Engineer: The target is an HMA domain-containing protein, with this sequence: MANITLTVKGMSCMGCVKSVKGVLEAIKGVSKVDVDLASGKTIIEYDAPIDVSVFEKAIDEAGFEVEQ

The starting antibody Fv, numbered sequentially along each chain, is: VH: QVQLVESGGGVVRPGRSLRLSCAASGFTISKSSMNWVRQAPGKGLEWVAYIYRKDGEKYYRDSVKGRFTISRDDSKNTLYLQMNSLRTEDTAVYYCARRPQAGDEVLGAPPGFDVWGLGTTVTVSS VL: DIVMTQSPLSLSVTPGEPASISCRSSQSPEGKDAGRPLDWYLQKPGHSPQLLIYLLDIRFSGVPDRFSGSGSGTEYTLKISRVEAEDVGVYYCMQRWNGPRTFGQGTKLEIK

A model of the two together, with the target as the first chain:
Amino acid sequence: MANITLTVKGMSCMGCVKSVKGVLEAIKGVSKVDVDLASGKTIIEYDAPIDVSVFEKAIDEAGFEVEQ
Amino acid sequence: QVQLVESGGGVVRPGRSLRLSCAASGFTISKSSMNWVRQAPGKGLEWVAYIYRKDGEKYYRDSVKGRFTISRDDSKNTLYLQMNSLRTEDTAVYYCARRPQAGDEVLGAPPGFDVWGLGTTVTVSS
Amino acid sequence: DIVMTQSPLSLSVTPGEPASISCRSSQSPEGKDAGRPLDWYLQKPGHSPQLLIYLLDIRFSGVPDRFSGSGSGTEYTLKISRVEAEDVGVYYCMQRWNGPRTFGQGTKLEIK
């Protein structure tokens, strides 16, 4: 239904990538999460109307930061 | 270097209030997610509250909601817990704990609660 | 709220032997990696808690490599490959992936 691209800072290894994927995948309505370690680019596909702040807060609560 | 020091604990009767303080040094408190965690005598750890670093939104465990207020004073680099309508089950050692963020005072993946204070004891008894 | 249930609640270990502590969540996390924001803490007698493992399997700075974390679904495990006297204390898991943060009830580790 929708997707969004965020840039996530603070990821230094594949364990970090998996943790970011994990917090985003835990959000009801999220169907797919793609993360590029080198750029921090994170593409989220979701079926429900979800405010961007929900994704940003989940990432921040795991200890990573969304750029911007 | 990085340190948290709690104060303000004491012995009070049920229904009374206390204000706990947590003074931070070696880092800027507003750049981290700050938490209160308590431990009743002989019991396990129990998360109480946290304050979200960006907008100061506050989260509480259900049993303290409406009675406790977490806050911070950025000019004093100090976290607070205002505890109203205290009950005997609130008796515990209260710790403050930092959950750091990337690009602040830590590098790489940010850890969980990496810095804890020594705790301050609250006793609520008749 | 997610309930975290630890087992065993206590264990006695001969120095040099392995130990394993489990933590089970009351709700199955959705998604392949959803349970990863799980931390482990040690509280030594008379001390504040200290972080051991965060984000499921990352060792905190200064934590010996004999400590490791793993898990999937609703089951999470802390392993100590060779227990030493300094490992005595109470171990707690904590989840921070959903709702209010919640700790397990703790596992006390003693030396035989």

Analyst: Every structure and binding outcome here comes from computation, with nothing measured.

Engineer: What happens with heavy-chain Y50->F and G108->D?

Analyst: The variant is a comparable predicted binder, so the starting design stays. In CDR-H2, phenylalanine lacks the hydroxyl that bonds Y50 to target E61, while D108 in CDR-H3 only grazes target G10 and S12. Light-chain K32 and D33 also lose backbone hydrogen bonds to target E25. These bonds may be dispensable, or their loss may be offset.

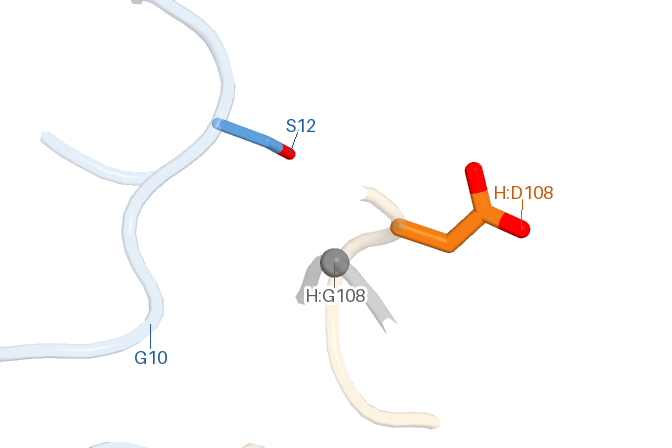
Heavy-chain G108->D is shown near target G10 and S12, with the old residue gray, the new one orange and the target's residues blue. Dashes in these pictures mark polar contacts in a single prediction; some don't hold up in repeat predictions, and the text doesn't count them.

Engineer: How about heavy-chain R99->H with light-chain R96->N?

Analyst: That gives a poorer predicted binder. R99, in CDR-H3, normally hydrogen-bonds to the backbone of target D60 and E61 and lies against E61, whereas R96 in CDR-L3 hardly reaches the target. Histidine is shorter and mostly neutral, which may suit this acidic patch less, but the variant cannot be placed reliably.

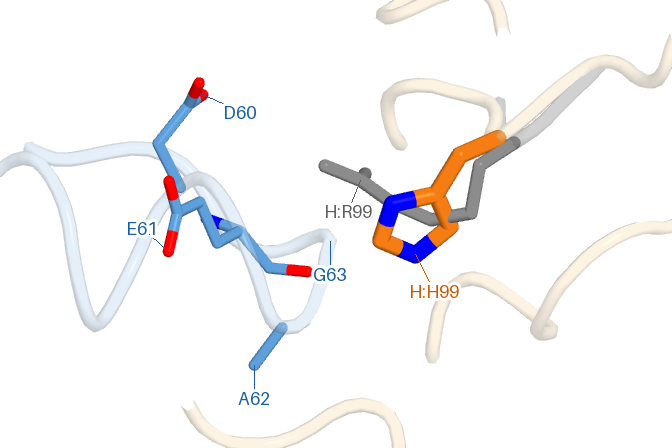
Heavy-chain R99->H is overlaid on the earlier design's pose, beside target D60, E61, A62 and G63.

Engineer: And heavy-chain R99->L with light-chain K32->N?

Analyst: It too is a poorer predicted binder, with an uncertain pose. Leucine's side chain cannot supply arginine's hydrogen bonds or charge. However, K32 in CDR-L1 bonds through its backbone to target E25 in the starting design, so either substitution could contribute.

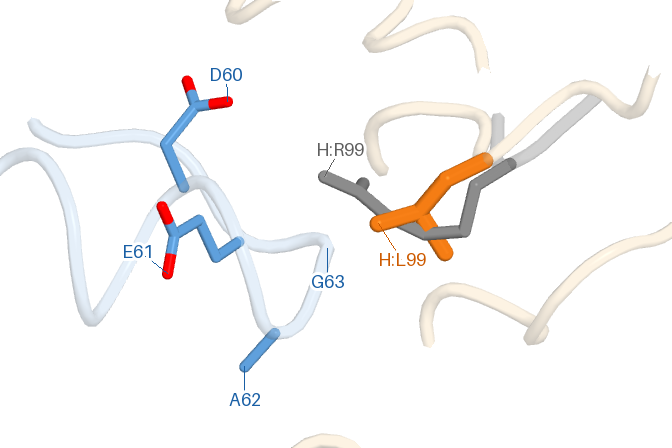
Heavy-chain R99->L appears with target D60, E61, A62 and G63.

Engineer: What do light-chain P37->L and G99->F do?

Analyst: They make a far better predicted binder, and both carry forward in the best design so far. In CDR-L1, L37 keeps proline's contact with target V23 and also reaches A62, plausibly covering that nonpolar surface more fully. In CDR-L3, F99 just brushes target E61, where glycine has no lasting contact. Light-chain R36 gains packing and a hydrogen bond at target G15, and heavy-chain P111 replaces P110 against target G63. Neither substitution can take the credit alone.

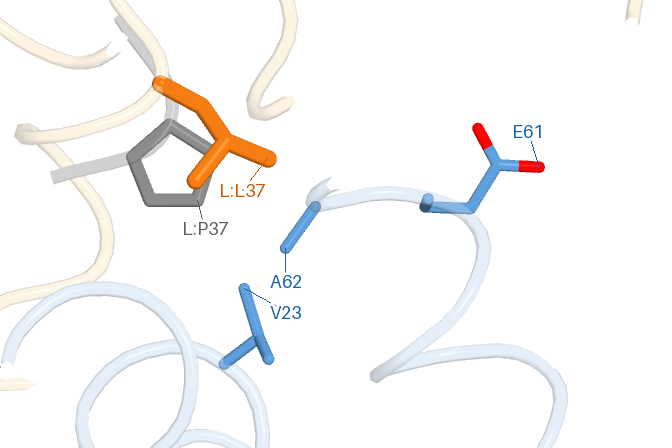
Light-chain P37->L is drawn with target V23, E61 and A62.

Engineer: On that design, what does light-chain R36->Y give?

Analyst: A much poorer predicted binder. This CDR-L1 arginine lies along target G15, K18 and S19, hydrogen-bonding to S19 and the G15 backbone. Tyrosine retains only the K18 contact, and the pose shifts. A rigid ring probably cannot follow the helix as the flexible arginine does.

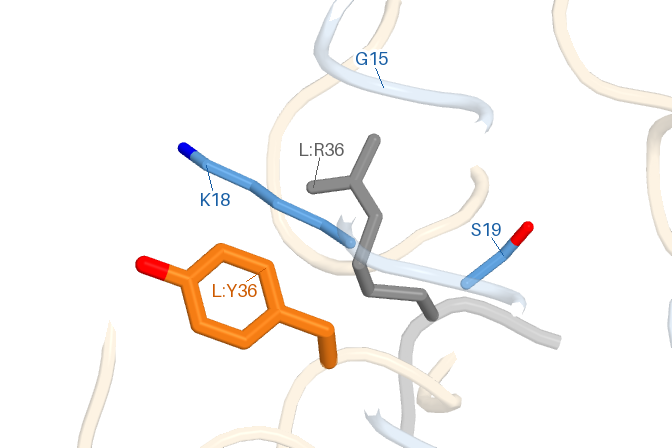
Light-chain R36->Y is shown beside target G15, K18 and S19.

Engineer: What about light-chain D33->E and L55->I?

Analyst: The pair yields a far poorer predicted binder. D33 in CDR-L1 sits near the like-charged target E25; glutamate rests against K18, K21 and E25 and makes a backbone hydrogen bond to E25. In CDR-L2, L55 contacts target S19 and F64, but isoleucine only skims S19. The pose moves and light-chain R36 leaves target G15, so the new contacts apparently fail to make up for those lost.

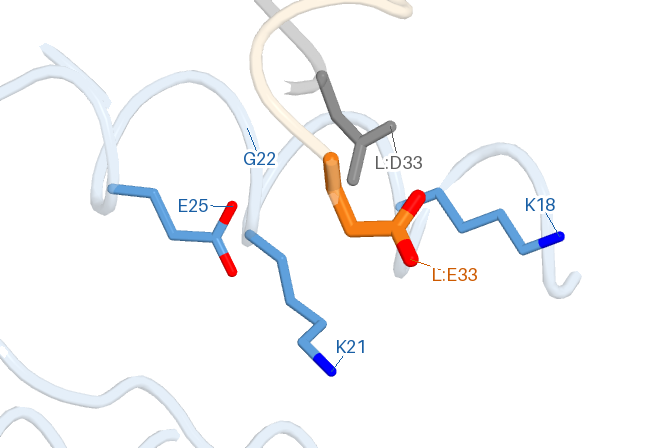
Light-chain D33->E appears with target K18, K21, G22 and E25.

Engineer: How does heavy-chain Y52->S fare?

Analyst: It is a much poorer predicted binder. The CDR-H2 tyrosine rests on target K57 and D60, while serine holds no stable contact. The pose shifts, and heavy-chain Y50 and Y59 lose their hydrogen bonds to target E61 and K57, respectively. The ring seems to brace the surrounding polar network.

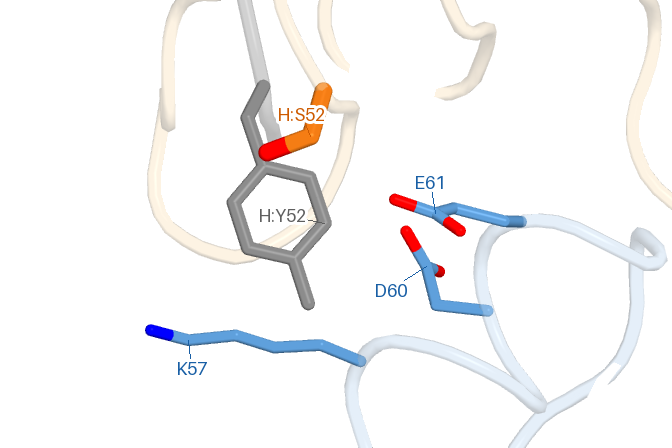
Heavy-chain Y52->S is drawn beside target K57, D60 and E61.

Engineer: What comes of heavy-chain R99->N with Q101->K?

Analyst: A far poorer predicted binder results. In the best design so far, R99 forms salt bridges with target D60 and E61, and its CDR-H3 neighbor Q101 hydrogen-bonds to D60 and the F64 backbone. Moving the positive charge along the loop apparently does not replace that arrangement, though there is no dependable pose to inspect.

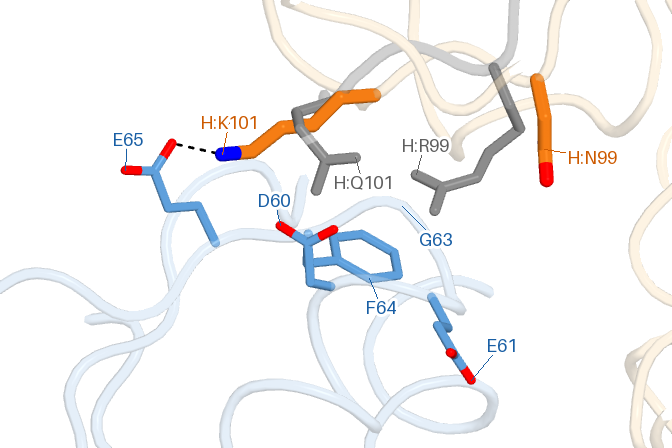
Heavy-chain Q101->K and R99->N are shown with target D60, E61, G63, F64 and E65.

Engineer: And heavy-chain A102->G with light-chain W97->R?

Analyst: This variant is a poorer predicted binder. Glycine preserves the CDR-H3 backbone hydrogen bond with target G63 but loses alanine's packing against G10 and F64. In CDR-L3, neither tryptophan nor arginine steadily touches the target. The missing methyl group is a plausible cause, although an indirect effect of W97->R remains possible.

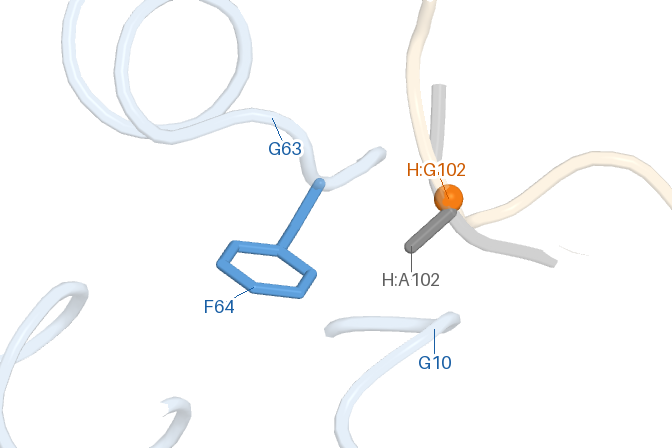
Heavy-chain A102->G appears beside target G10, G63 and F64.

Engineer: Where do light-chain E30->F and I58->V land?

Analyst: They produce a much poorer predicted binder. In CDR-L1, glutamate only grazes target A26, and phenylalanine does little more at E25 and A26. In CDR-L2, the shorter valine loses isoleucine's contact with target G15. Light-chain R96 also loses its hydrogen bond to the target E61 backbone. These modest changes do not fully explain so large a drop.

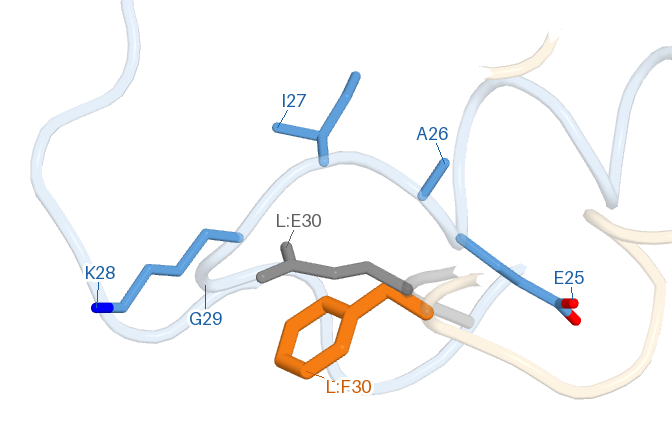
Light-chain E30->F is shown near target E25, A26 and I27, with the old binder overlaid on the new pose.

Engineer: What about heavy-chain R53->H with light-chain E30->I?

Analyst: That is also a far poorer predicted binder. R53 in CDR-H2 forms salt bridges with target D60 and E65; histidine still touches D60 but bridges to neither. I30 settles against target A26, while heavy-chain R99 loses its salt bridge to target D60. Lost charge pairing probably outweighs the added packing.

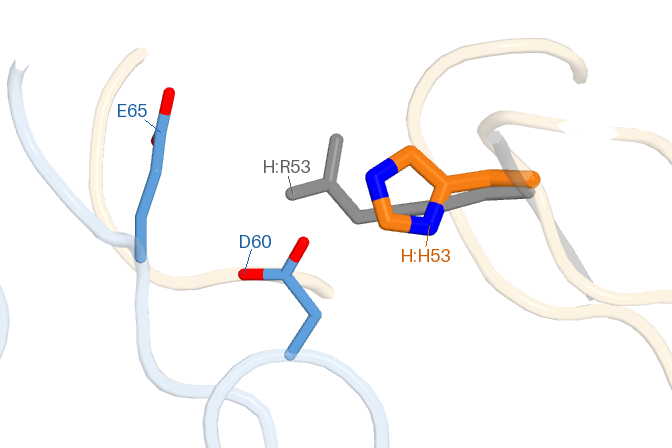
Heavy-chain R53->H is drawn with target D60 and E65.

Engineer: How do heavy-chain R53->N and R99->T compare?

Analyst: Together they make a much poorer predicted binder. Both arginines that pair with the target's D60, E61 and E65 patch become short, neutral residues. Weaker charge complementarity is the likely reason, but the pose is too uncertain to describe new contacts.

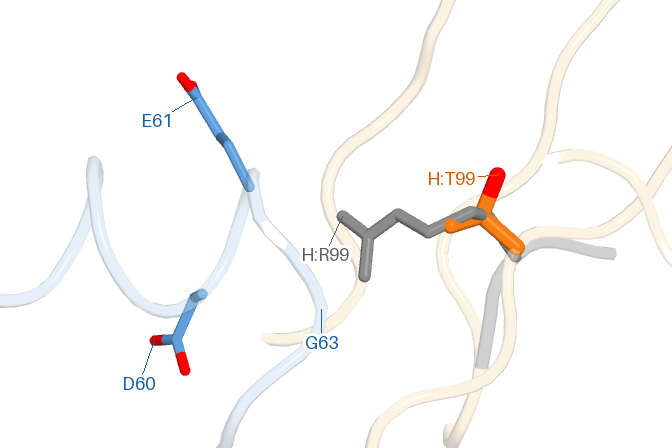
Heavy-chain R99->T appears with target D60, E61 and G63.

Engineer: What does light-chain G31->S do?

Analyst: It gives a better predicted binder, which becomes the best design so far. The CDR-L1 glycine has no consistent target contact, whereas serine hydrogen-bonds to the backbone of target G22 and nestles against E25 and A26. A small hydroxyl side chain seems well suited to a spot where the target's glycine leaves the helix backbone accessible.

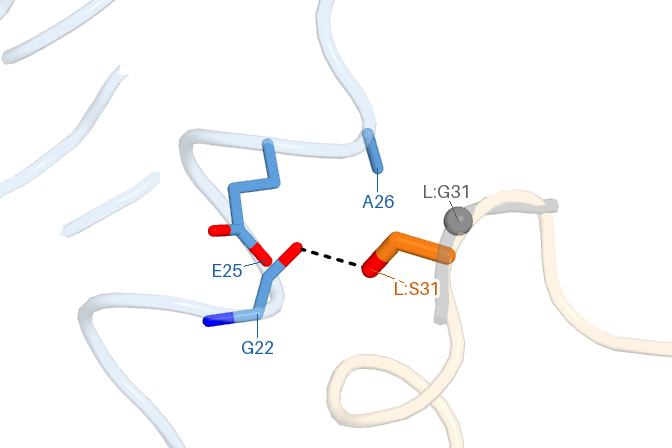
Light-chain G31->S is shown beside target G22, E25 and A26.

Engineer: With that serine in place, what about heavy-chain P100->G and light-chain E30->P?

Analyst: The result is a better predicted binder, and both substitutions join the best design so far. The contacts do not explain it: heavy-chain position 100 still skims target G63, and light-chain position 30 still rests on target A26. Glycine might relax CDR-H3, or proline might steady CDR-L1, but their effects cannot be separated.

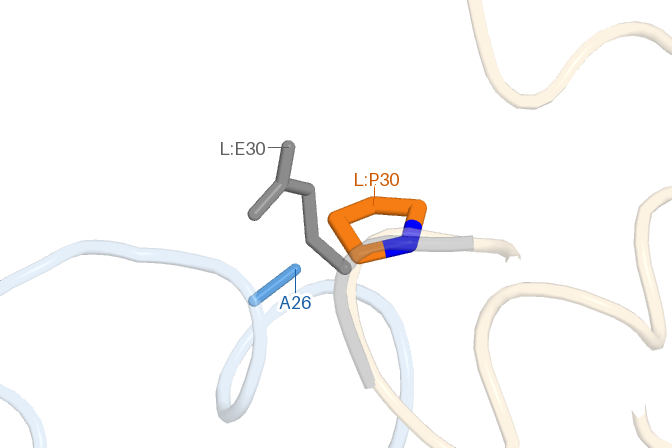
Light-chain E30->P is drawn next to target A26.

Engineer: And light-chain L55->P?

Analyst: Proline there makes a far poorer predicted binder. It gives up leucine's packing against target S19 and F64, keeping only a faint touch on S19. Hydrogen bonds from light-chain R36 to target S19 and from heavy-chain Q101 to target D60 also disappear. As the isoleucine variant also suggests, this CDR-L2 position seems to need leucine's reach and shape.

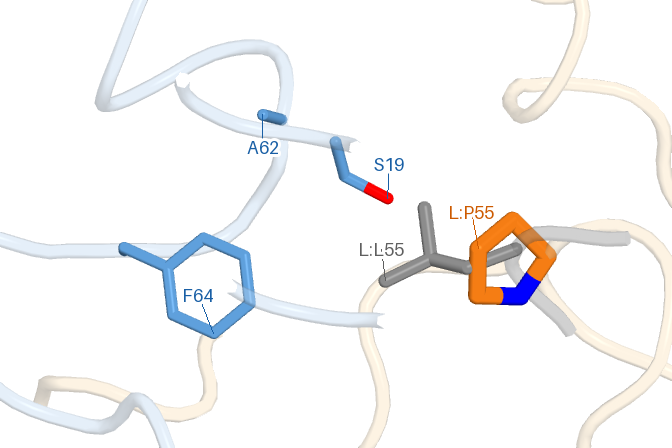
Light-chain L55->P appears with target S19, A62 and F64.

Engineer: What happens when heavy-chain Y52->S comes with light-chain R96->N?

Analyst: The combination is a poorer predicted binder. Serine only brushes target D60, where tyrosine covers K57 and D60, and asparagine loses arginine's hydrogen bond to the target E61 backbone. Heavy-chain D55 gains a salt bridge to target K57, but heavy-chain Y50 lets go of target E61. This fits the result for Y52->S alone and leaves the role of R96->N unclear.

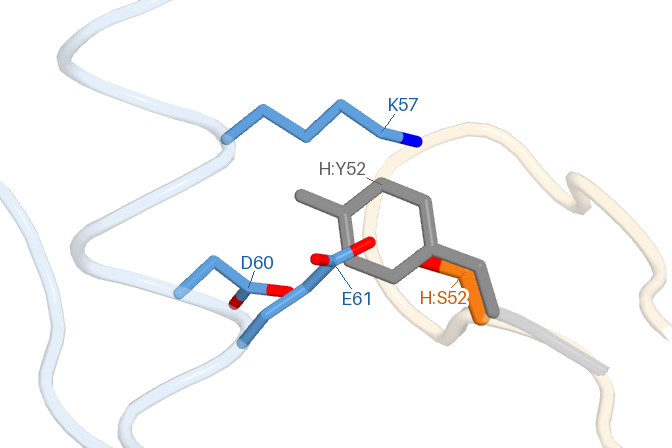
Heavy-chain Y52->S is shown with target K57, D60 and E61.

Engineer: How about heavy-chain R53->K with light-chain R96->K?

Analyst: This one is a poorer predicted binder, although both charges are conserved. K53 keeps the salt bridges to target D60 and E65 but loses the packing on D60, and K96 no longer bonds to the target E61 backbone. Arginine's broad, flat guanidinium group may matter beyond its charge at either position.

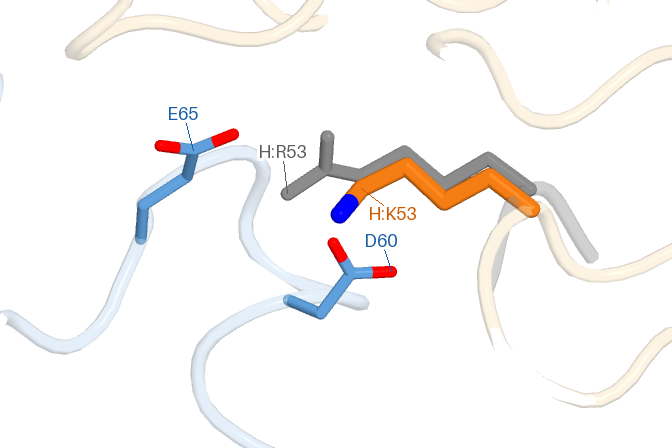
Heavy-chain R53->K is drawn beside target D60 and E65.

Engineer: Which design is best overall?

Analyst: The one carrying heavy-chain P100->G and light-chain E30->P, G31->S, P37->L and G99->F. It is a far better predicted binder than the start, with a confidently modelled interface. Its sequence is: VH: QVQLVESGGGVVRPGRSLRLSCAASGFTISKSSMNWVRQAPGKGLEWVAYIYRKDGEKYYRDSVKGRFTISRDDSKNTLYLQMNSLRTEDTAVYYCARRGQAGDEVLGAPPGFDVWGLGTTVTVSS VL: DIVMTQSPLSLSVTPGEPASISCRSSQSPPSKDAGRLLDWYLQKPGHSPQLLIYLLDIRFSGVPDRFSGSGSGTEYTLKISRVEAEDVGVYYCMQRWNFPRTFGQGTKLEIK

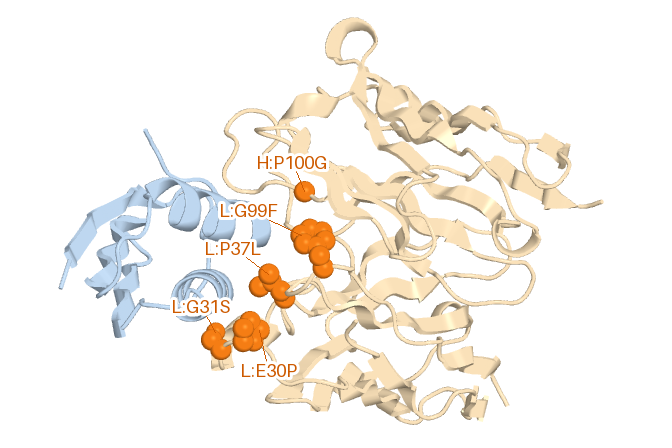
The whole final complex is shown with the target pale blue, the binder pale orange and the side chains that differ from the start as orange spheres.

Engineer: What does this target want from a binder?

Analyst: At the target's acidic D60, E61 and E65, the predictions favor arginines at heavy-chain 53 and 99, supported by an aromatic ring at heavy-chain 52. Heavy-chain Q101 and A102 add hydrogen bonds and close packing around target G63 and F64, and light-chain R96 reaches the target E61 backbone.

Along the target helix from G15 to A26, they favor a light chain with a small hydrogen-bonding serine at 31, arginine at 36 and leucine at 55. Those positions and heavy-chain Y52 have the clearest evidence, from single substitutions. Light-chain L37 with F99, and light-chain P30 with heavy-chain G100, are supported only as pairs.

The predictions argue against neutralizing the interface arginines, shrinking side chains that pack on the target, or assuming that lysine can stand in for arginine or isoleucine for leucine. Here, shape appears to matter alongside charge.